The target is cytochrome c from Pseudomonadota.

Target sequence: MQASLRISVVFCALAAAQIASAQDRSSIGAGAEVYQTHCAACHGERLVNTGSTFDLRRLRADERPRFDKATKEGKGQMPAWGGVLSAEEFDQLWAYVRSKADD

Starting minibinder sequence: PSEQERAFLLAVNRIRIAGSPNEGELIRRAAREAFPGLSDEELLAKYERLMRRFGPSRAEEDIRLFLQ

In silico complex, binder last:
């Protein structure tokens, strides 16, 4: 009975990790689409910086508030996206940026 | 913002990114398309409210651009 319970608990934990990993890839994929639609023209295809804008790959894991402020309110020549993109789309963009981050 | 307002804000962003010399006229045209039936005064008032709430922190310059 304990061996069967331990196998079942491990199996549930592995299944949960696989679901979370699939959800992360889904968010990264959706974020790539949002990025391609709205951001890539200025920030570079697939986050490969062209040298004329801030390199988004340099944002650190703890800099989500900096990302949110700049994207939602605009900064310099970048227009404000807070009225255009949903909270979910901002989360997806962040997941995508984090997937390519330098850190 | 409403679905119409979100679509208009997207159009404004795309116009600004393109950097056209007639940016203000393009934005006014987009506003007329997004909100048919509003007068020019009503469109300006709506644009002003949208820019103050959702626009860049320097909304006054954006409003002046709309009037050009």
């Amino acid at each position: 009975m304990q061996a069967s319970l331990r196998i079942s608990v491990v199996f549930c934990a592995l299944a949960a990790a696989q679901i979370a990993s699939a959800q992360d890839r889904s968010s990264i994929g959706a974020g790539a689409e949002v990025y391609q639609t709205h951001c890539a023209a200025c920030h570079g295809e697939r986050l490969v910086n062209t040298g004329s804008t801030f390199d988004l790959r340099r944002l650190r894991a703890d800099e989500r508030p900096r990302f949110d402020k700049a994207t939602k309110e605009g900064k310099g020549q970048m227009p404000a996206w807070g009225g255009v993109l949903s909270a979910e789309e901002f989360d997806q963009l962040w997941a995508y940026v984090r997937s390519k981050a330098d850190d | 913002p409403s679905e119409q307002e979100r679509a208009f804000l997207l159009a404004v962003n795309r116009i600004r990114i393109a950097g056209s010399p007639n940016e203000g006229e393009l934005i006014r045209r987009a506003a007329r398309e997004a909100f048919p039936g509003l007068s020019d005064e009503e469109l300006l008032a709506k644009y002003e409210r949208l820019m103050r709430r959702f626009g860049p922190s320097r909304a006054e310059e954006d409003i002046r651009l709309f009037l050009q």

All structures and binding outcomes here are computed predictions, and none has been checked by experiment.

## Round 1: E23M/A45R/G55D

Problem: Binder residues E23 and A45 make no lasting target contact, while loop residue G55 grazes target E73 and A80. Is E23M/A45R/G55D predicted to mature affinity?

Solution: No, predicted affinity stays flat, and the starting design remains the incumbent. D55 rests against target A80 and binder R16 meets target P79, without apparent net benefit.

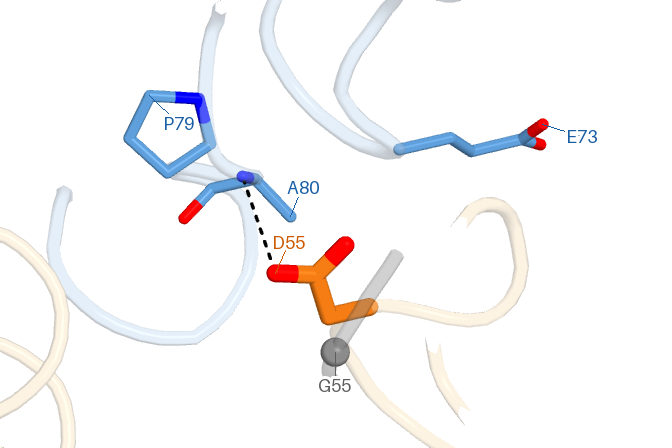
G55D near target E73, P79 and A80, with the old residue gray, the new one orange and the target's residues blue. Only one of the repeated predictions is pictured each time, with dashes for its possible hydrogen bonds; the text counts only contacts that most of the models share.

## Round 2: N13M

Problem: N13, in binder helix 1, lies against target P79 and W81 and hydrogen-bonds to the A80 backbone. Is the N13M variant predicted to bind more strongly than the incumbent?

Solution: No, it is predicted to be far weaker and cannot be placed reliably on the target. Methionine lacks asparagine's amide, so losing the hydrogen bond is a likely cause.

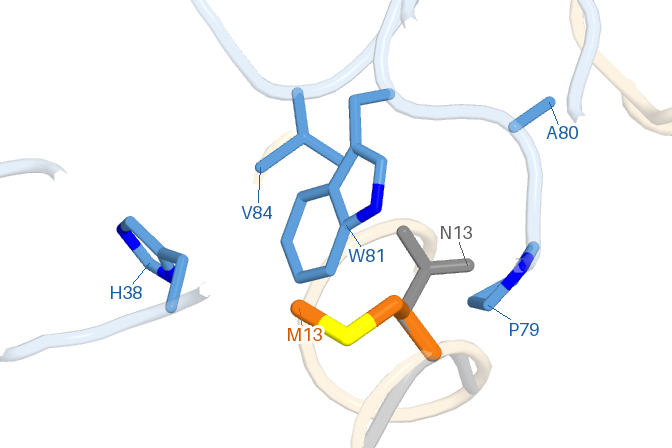
N13M overlaid on the earlier pose, with target H38, P79, A80, W81 and V84.

## Round 3: R6Q

Problem: R6, also in binder helix 1, leans on target V84. How is R6Q expected to affect binding?

Solution: Very negatively, most likely. No dependable binding arrangement emerges. Glutamine is shorter and uncharged, so arginine's reach toward V84, or its charge, may be needed.

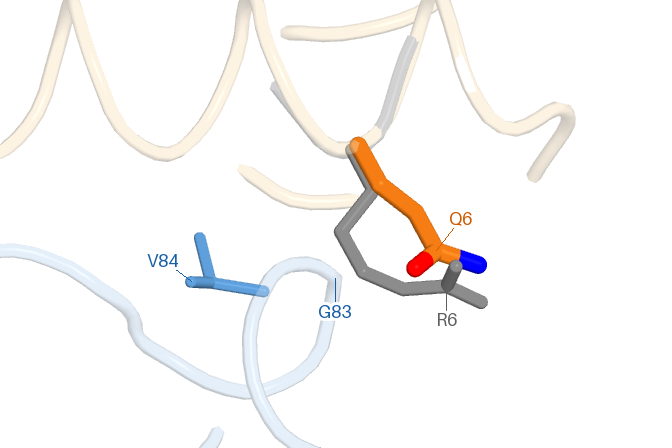
R6Q overlaid on the earlier pose, with target G83 and V84.

## Round 4: L67R

Problem: L67, in binder helix 4, has no stable contact with the target. Would L67R count as affinity-maturing in the predictions?

Solution: Yes, predicted affinity improves, and this variant becomes the incumbent. R67 stays off the target, but binder P56 now touches target E73, and binder S57 hydrogen-bonds to that residue's backbone. The swap may act indirectly by repositioning their loop.

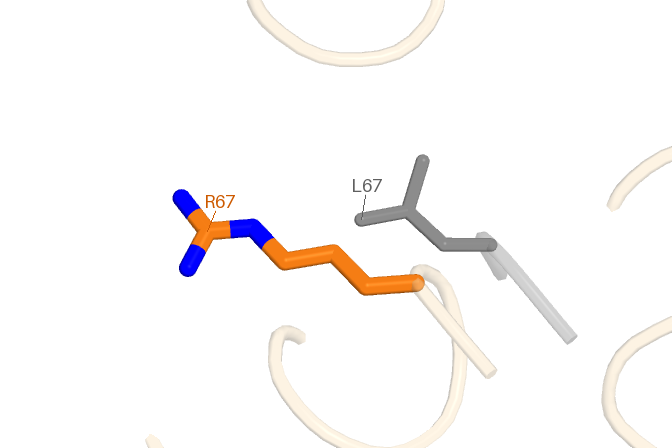
L67R, with no target residue close enough to draw.

## Round 5: N13M/P56D

Problem: Binder N13 engages target P79, A80 and W81, while loop residue P56 meets target E73. Is N13M/P56D a stronger predicted binder than the incumbent?

Solution: No, it is modelled as far weaker, with no trustworthy placement. N13M was similarly damaging alone, so the effect of P56D cannot be separated.

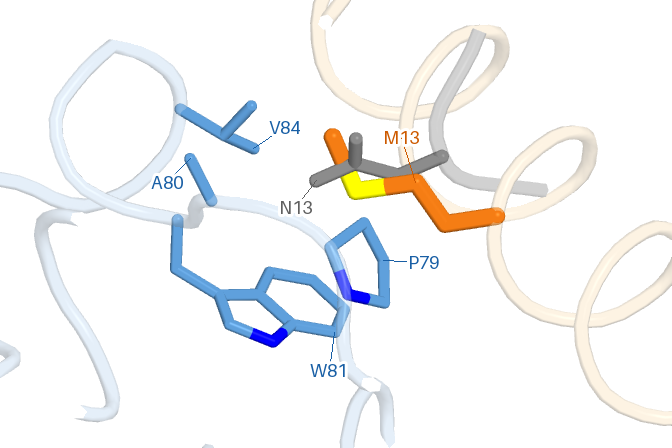
N13M with target P79, A80, W81 and V84.

## Round 6: R14Q/R58K

Problem: R14 in binder helix 1 brushes target T37, and binder loop residue R58 hydrogen-bonds to the backbone of target G76. What is the predicted impact of R14Q/R58K?

Solution: Negative, most likely. Neither new residue holds a contact. Binder P56 shifts to target A80, and both it and S57 let go of target E73. Arginine's branched tip may help tether this loop, though either swap could be responsible.

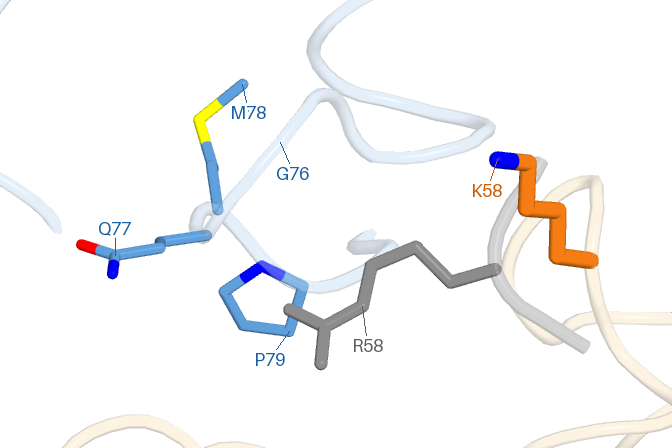
R58K with target G76, Q77, M78 and P79.

## Round 7: Q4R

Problem: Q4 sits in binder helix 1 without a regular target partner. Is Q4R expected to mature affinity?

Solution: No, it erodes predicted affinity. R4 finds no partner either. Binder L10 gains contact with target W81, but binder P56 and S57 lose target E73. That loss may matter, although the contacts do not explain how Q4R causes it.

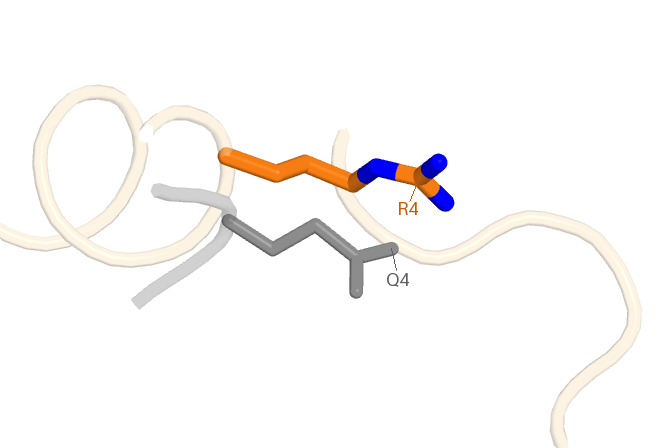
Q4R, with no target residue near enough to show.

## Round 8: L10A

Problem: L10, in binder helix 1, nestles against target H38 and V84. Is the L10A variant computed to bind more strongly than the incumbent?

Solution: No, computed binding is far weaker. A10 keeps V84 but loses H38. Binder R6 also parts from V84, and binder P56 and S57 from target E73. Leucine's nonpolar bulk probably helps seat the whole helix.

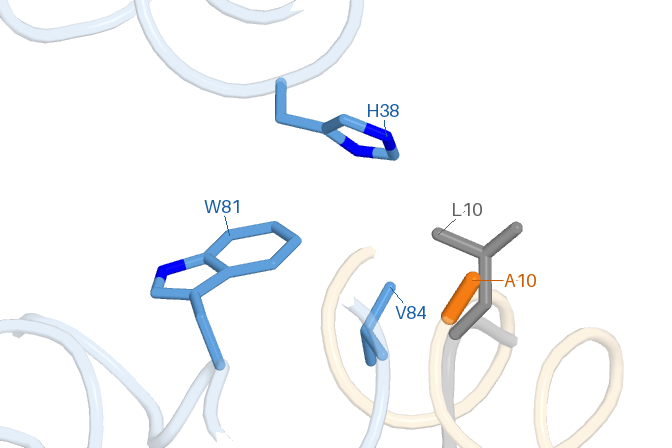
L10A with target H38, W81 and V84.

## Round 9: I17Y/P56V

Problem: I17 in binder helix 1 covers target P79 and W81, and binder P56 touches target E73. How would you describe the predicted impact of I17Y/P56V?

Solution: Negligible, most likely, so the incumbent stays. Y17 moves to target A41 and C42, and V56 to target A80. Binder F54 adds target G82, and binder S57 forms a backbone-to-backbone hydrogen bond with E73. Gains and losses may roughly cancel.

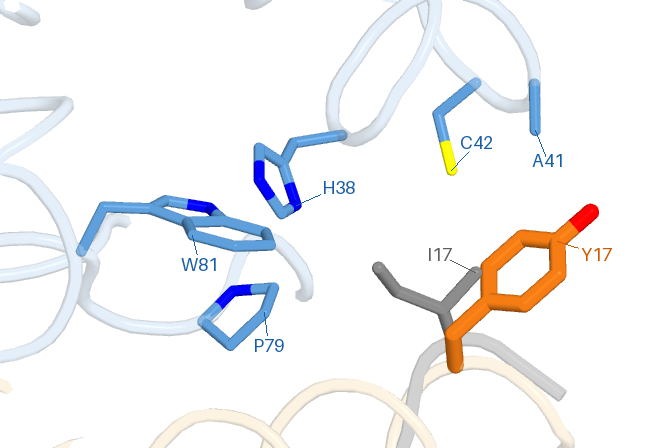
I17Y with target H38, A41, C42, P79 and W81.

## Round 10: L9Y/N13M/G55N

Problem: In binder helix 1, L9 lies on target G83 and N13 engages target P79, A80 and W81. Binder G55 skims target E73 and A80. Does L9Y/N13M/G55N mature predicted affinity?

Solution: No, predicted affinity falls steeply, and the binder's position becomes uncertain. N13M is again the likely cause, leaving the other swaps impossible to judge.

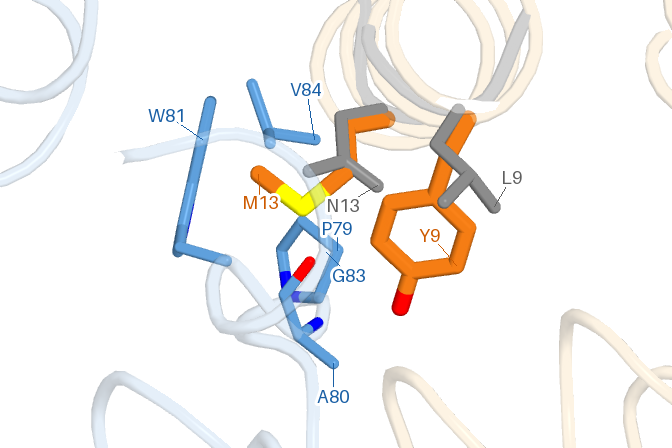
N13M and L9Y overlaid on the earlier pose, with target P79, A80, W81, G83 and V84.

## Round 11: A45R/K46Q/G55S

Problem: A45 and K46 in binder helix 3 lack lasting target contacts, while binder G55 grazes target E73 and A80. Is A45R/K46Q/G55S predicted to bind more strongly than the incumbent?

Solution: Yes, it is predicted to be stronger, and all three swaps carry forward. S55 grazes the same residues, while R45 and Q46 remain off the target. The contacts neither explain the gain nor single out a swap.

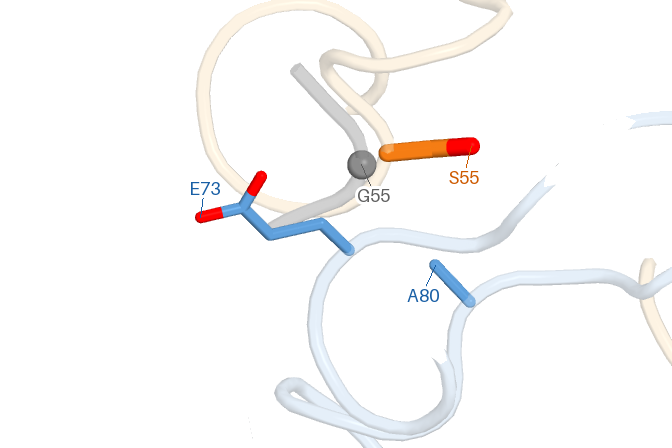
G55S with target E73 and A80.

## Round 12: I27V/F54I/R67A

Problem: F54 in binder helix 3 rests on target G83. Binder I27, in helix 2, and R67 have no stable target partners. What effect on binding is expected from I27V/F54I/R67A?

Solution: A negative one, most likely. I54 touches target G82 and G83, while V27 and A67 remain unengaged. Binder S57 loses its hydrogen bonds to the target backbone at E73 and G74, which bond instead to binder S55 and R58, respectively. Losing the aromatic ring or the previously helpful R67 could account for the decline.

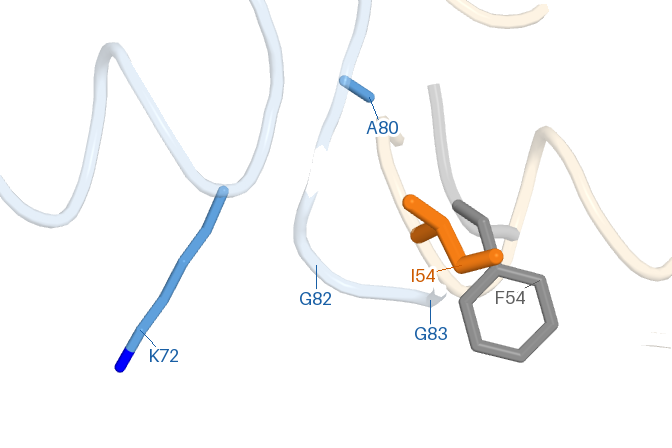
F54I with target K72, A80, G82 and G83.

## Round 13: F35Y

Problem: F35 lies in a binder loop with no persistent target contact. Would F35Y be predicted to mature affinity?

Solution: No, predicted affinity stays flat, and the swap is dropped. Y35 also stays off the target, so its added hydroxyl probably has nothing to offer the interface.

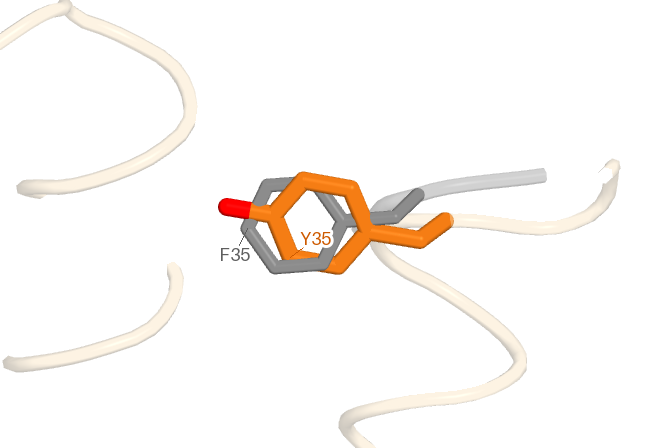
F35Y, with no target residue within drawing range.

## Round 14: R45A

Problem: R45, in binder helix 3, holds no target contact. Is the R45A variant, which restores the starting residue, a stronger predicted binder than the incumbent?

Solution: No, the two are predicted to be about equivalent, so R45 stays. A45 is likewise unengaged. This suggests that the gain in round 11 owes more to K46Q, G55S or both.

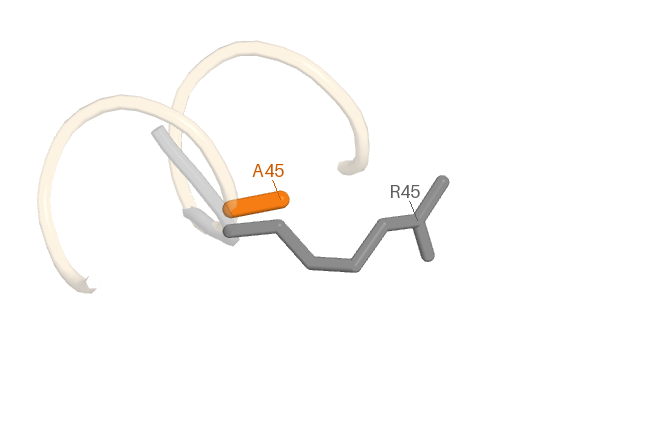
R45A, with no target residue close enough to appear.

## Round 15: I17A

Problem: Binder I17 presses against target P79 and W81. How would you describe the predicted impact of I17A?

Solution: Strongly negative, most likely. A17 keeps no lasting contact, probably because a methyl group cannot reach those rings. Tyrosine is tolerated here alongside P56V, so the need seems to be for bulk more than for isoleucine itself.

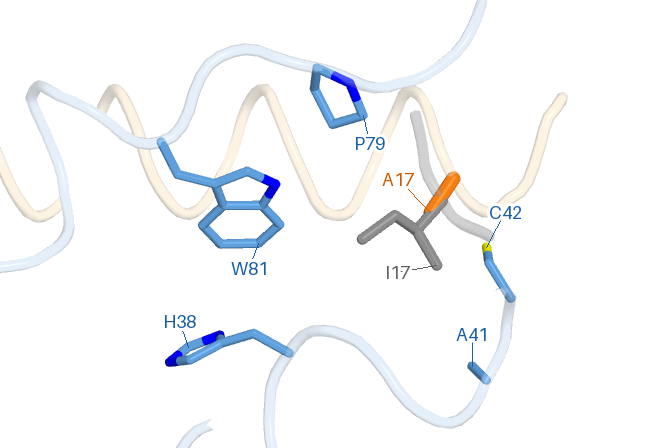
I17A with target H38, A41, C42, P79 and W81.

## Round 16: G37D/F54Y

Problem: Binder loop residue G37 has no regular target partner, and binder F54 lies on target G83. Is G37D/F54Y expected to mature affinity?

Solution: Yes, predicted affinity rises, and this variant becomes the incumbent. Y54 keeps the G83 contact, and D37 stays off the target. A flat ring plausibly suits glycine's exposed backbone, but no new contact explains the gain, and neither swap can be credited alone.

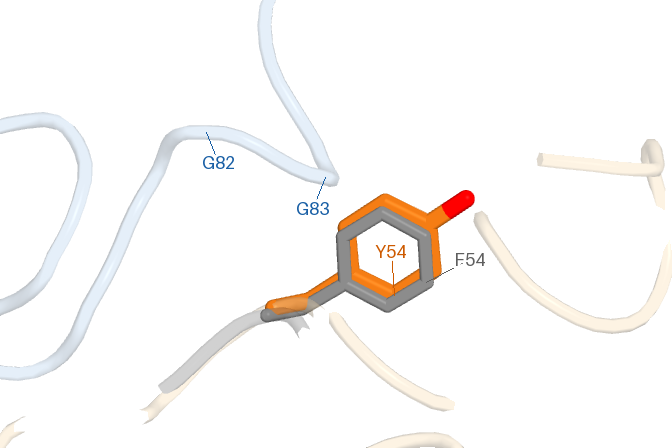
F54Y with target G82 and G83.

## The resulting design

The best design overall carries G37D/A45R/K46Q/F54Y/G55S/L67R. It is predicted to bind far better than the start, with a confidently modelled interface.

Final sequence: PSEQERAFLLAVNRIRIAGSPNEGELIRRAAREAFPDLSDEELLRQYERLMRRYSPSRAEEDIRLFRQ

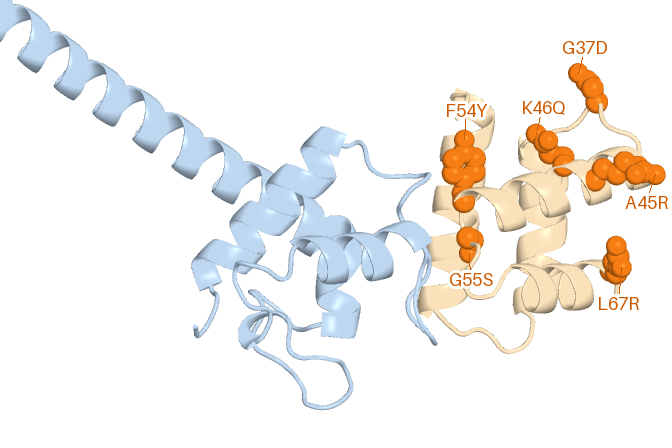
The final complex, with the target pale blue, the binder pale orange and side chains that differ from the start as orange spheres.

## What the predictions favor

The predictions favor a binder whose helix 1 lies along the target loop from P79 to V84. They prefer arginine at binder position 6 and leucine's nonpolar bulk at 10, both against target V84. Position 13 suits asparagine, whose amide bonds to the target A80 backbone, and 17 suits a large side chain such as isoleucine over target P79 and W81.

Binder P1, L9 and an aromatic residue at 54 cover target G83, while binder P56 and S57 hold the target around E73 and G74. The predicted gains leave helix 1 unchanged, and many of the retained swaps lie outside the interface.

The predictions argue most strongly against methionine at binder position 13, glutamine at 6 and alanine at 10 or 17. They also suggest caution with any swap, even a distant one, that loosens binder S57 from the backbone of target E73.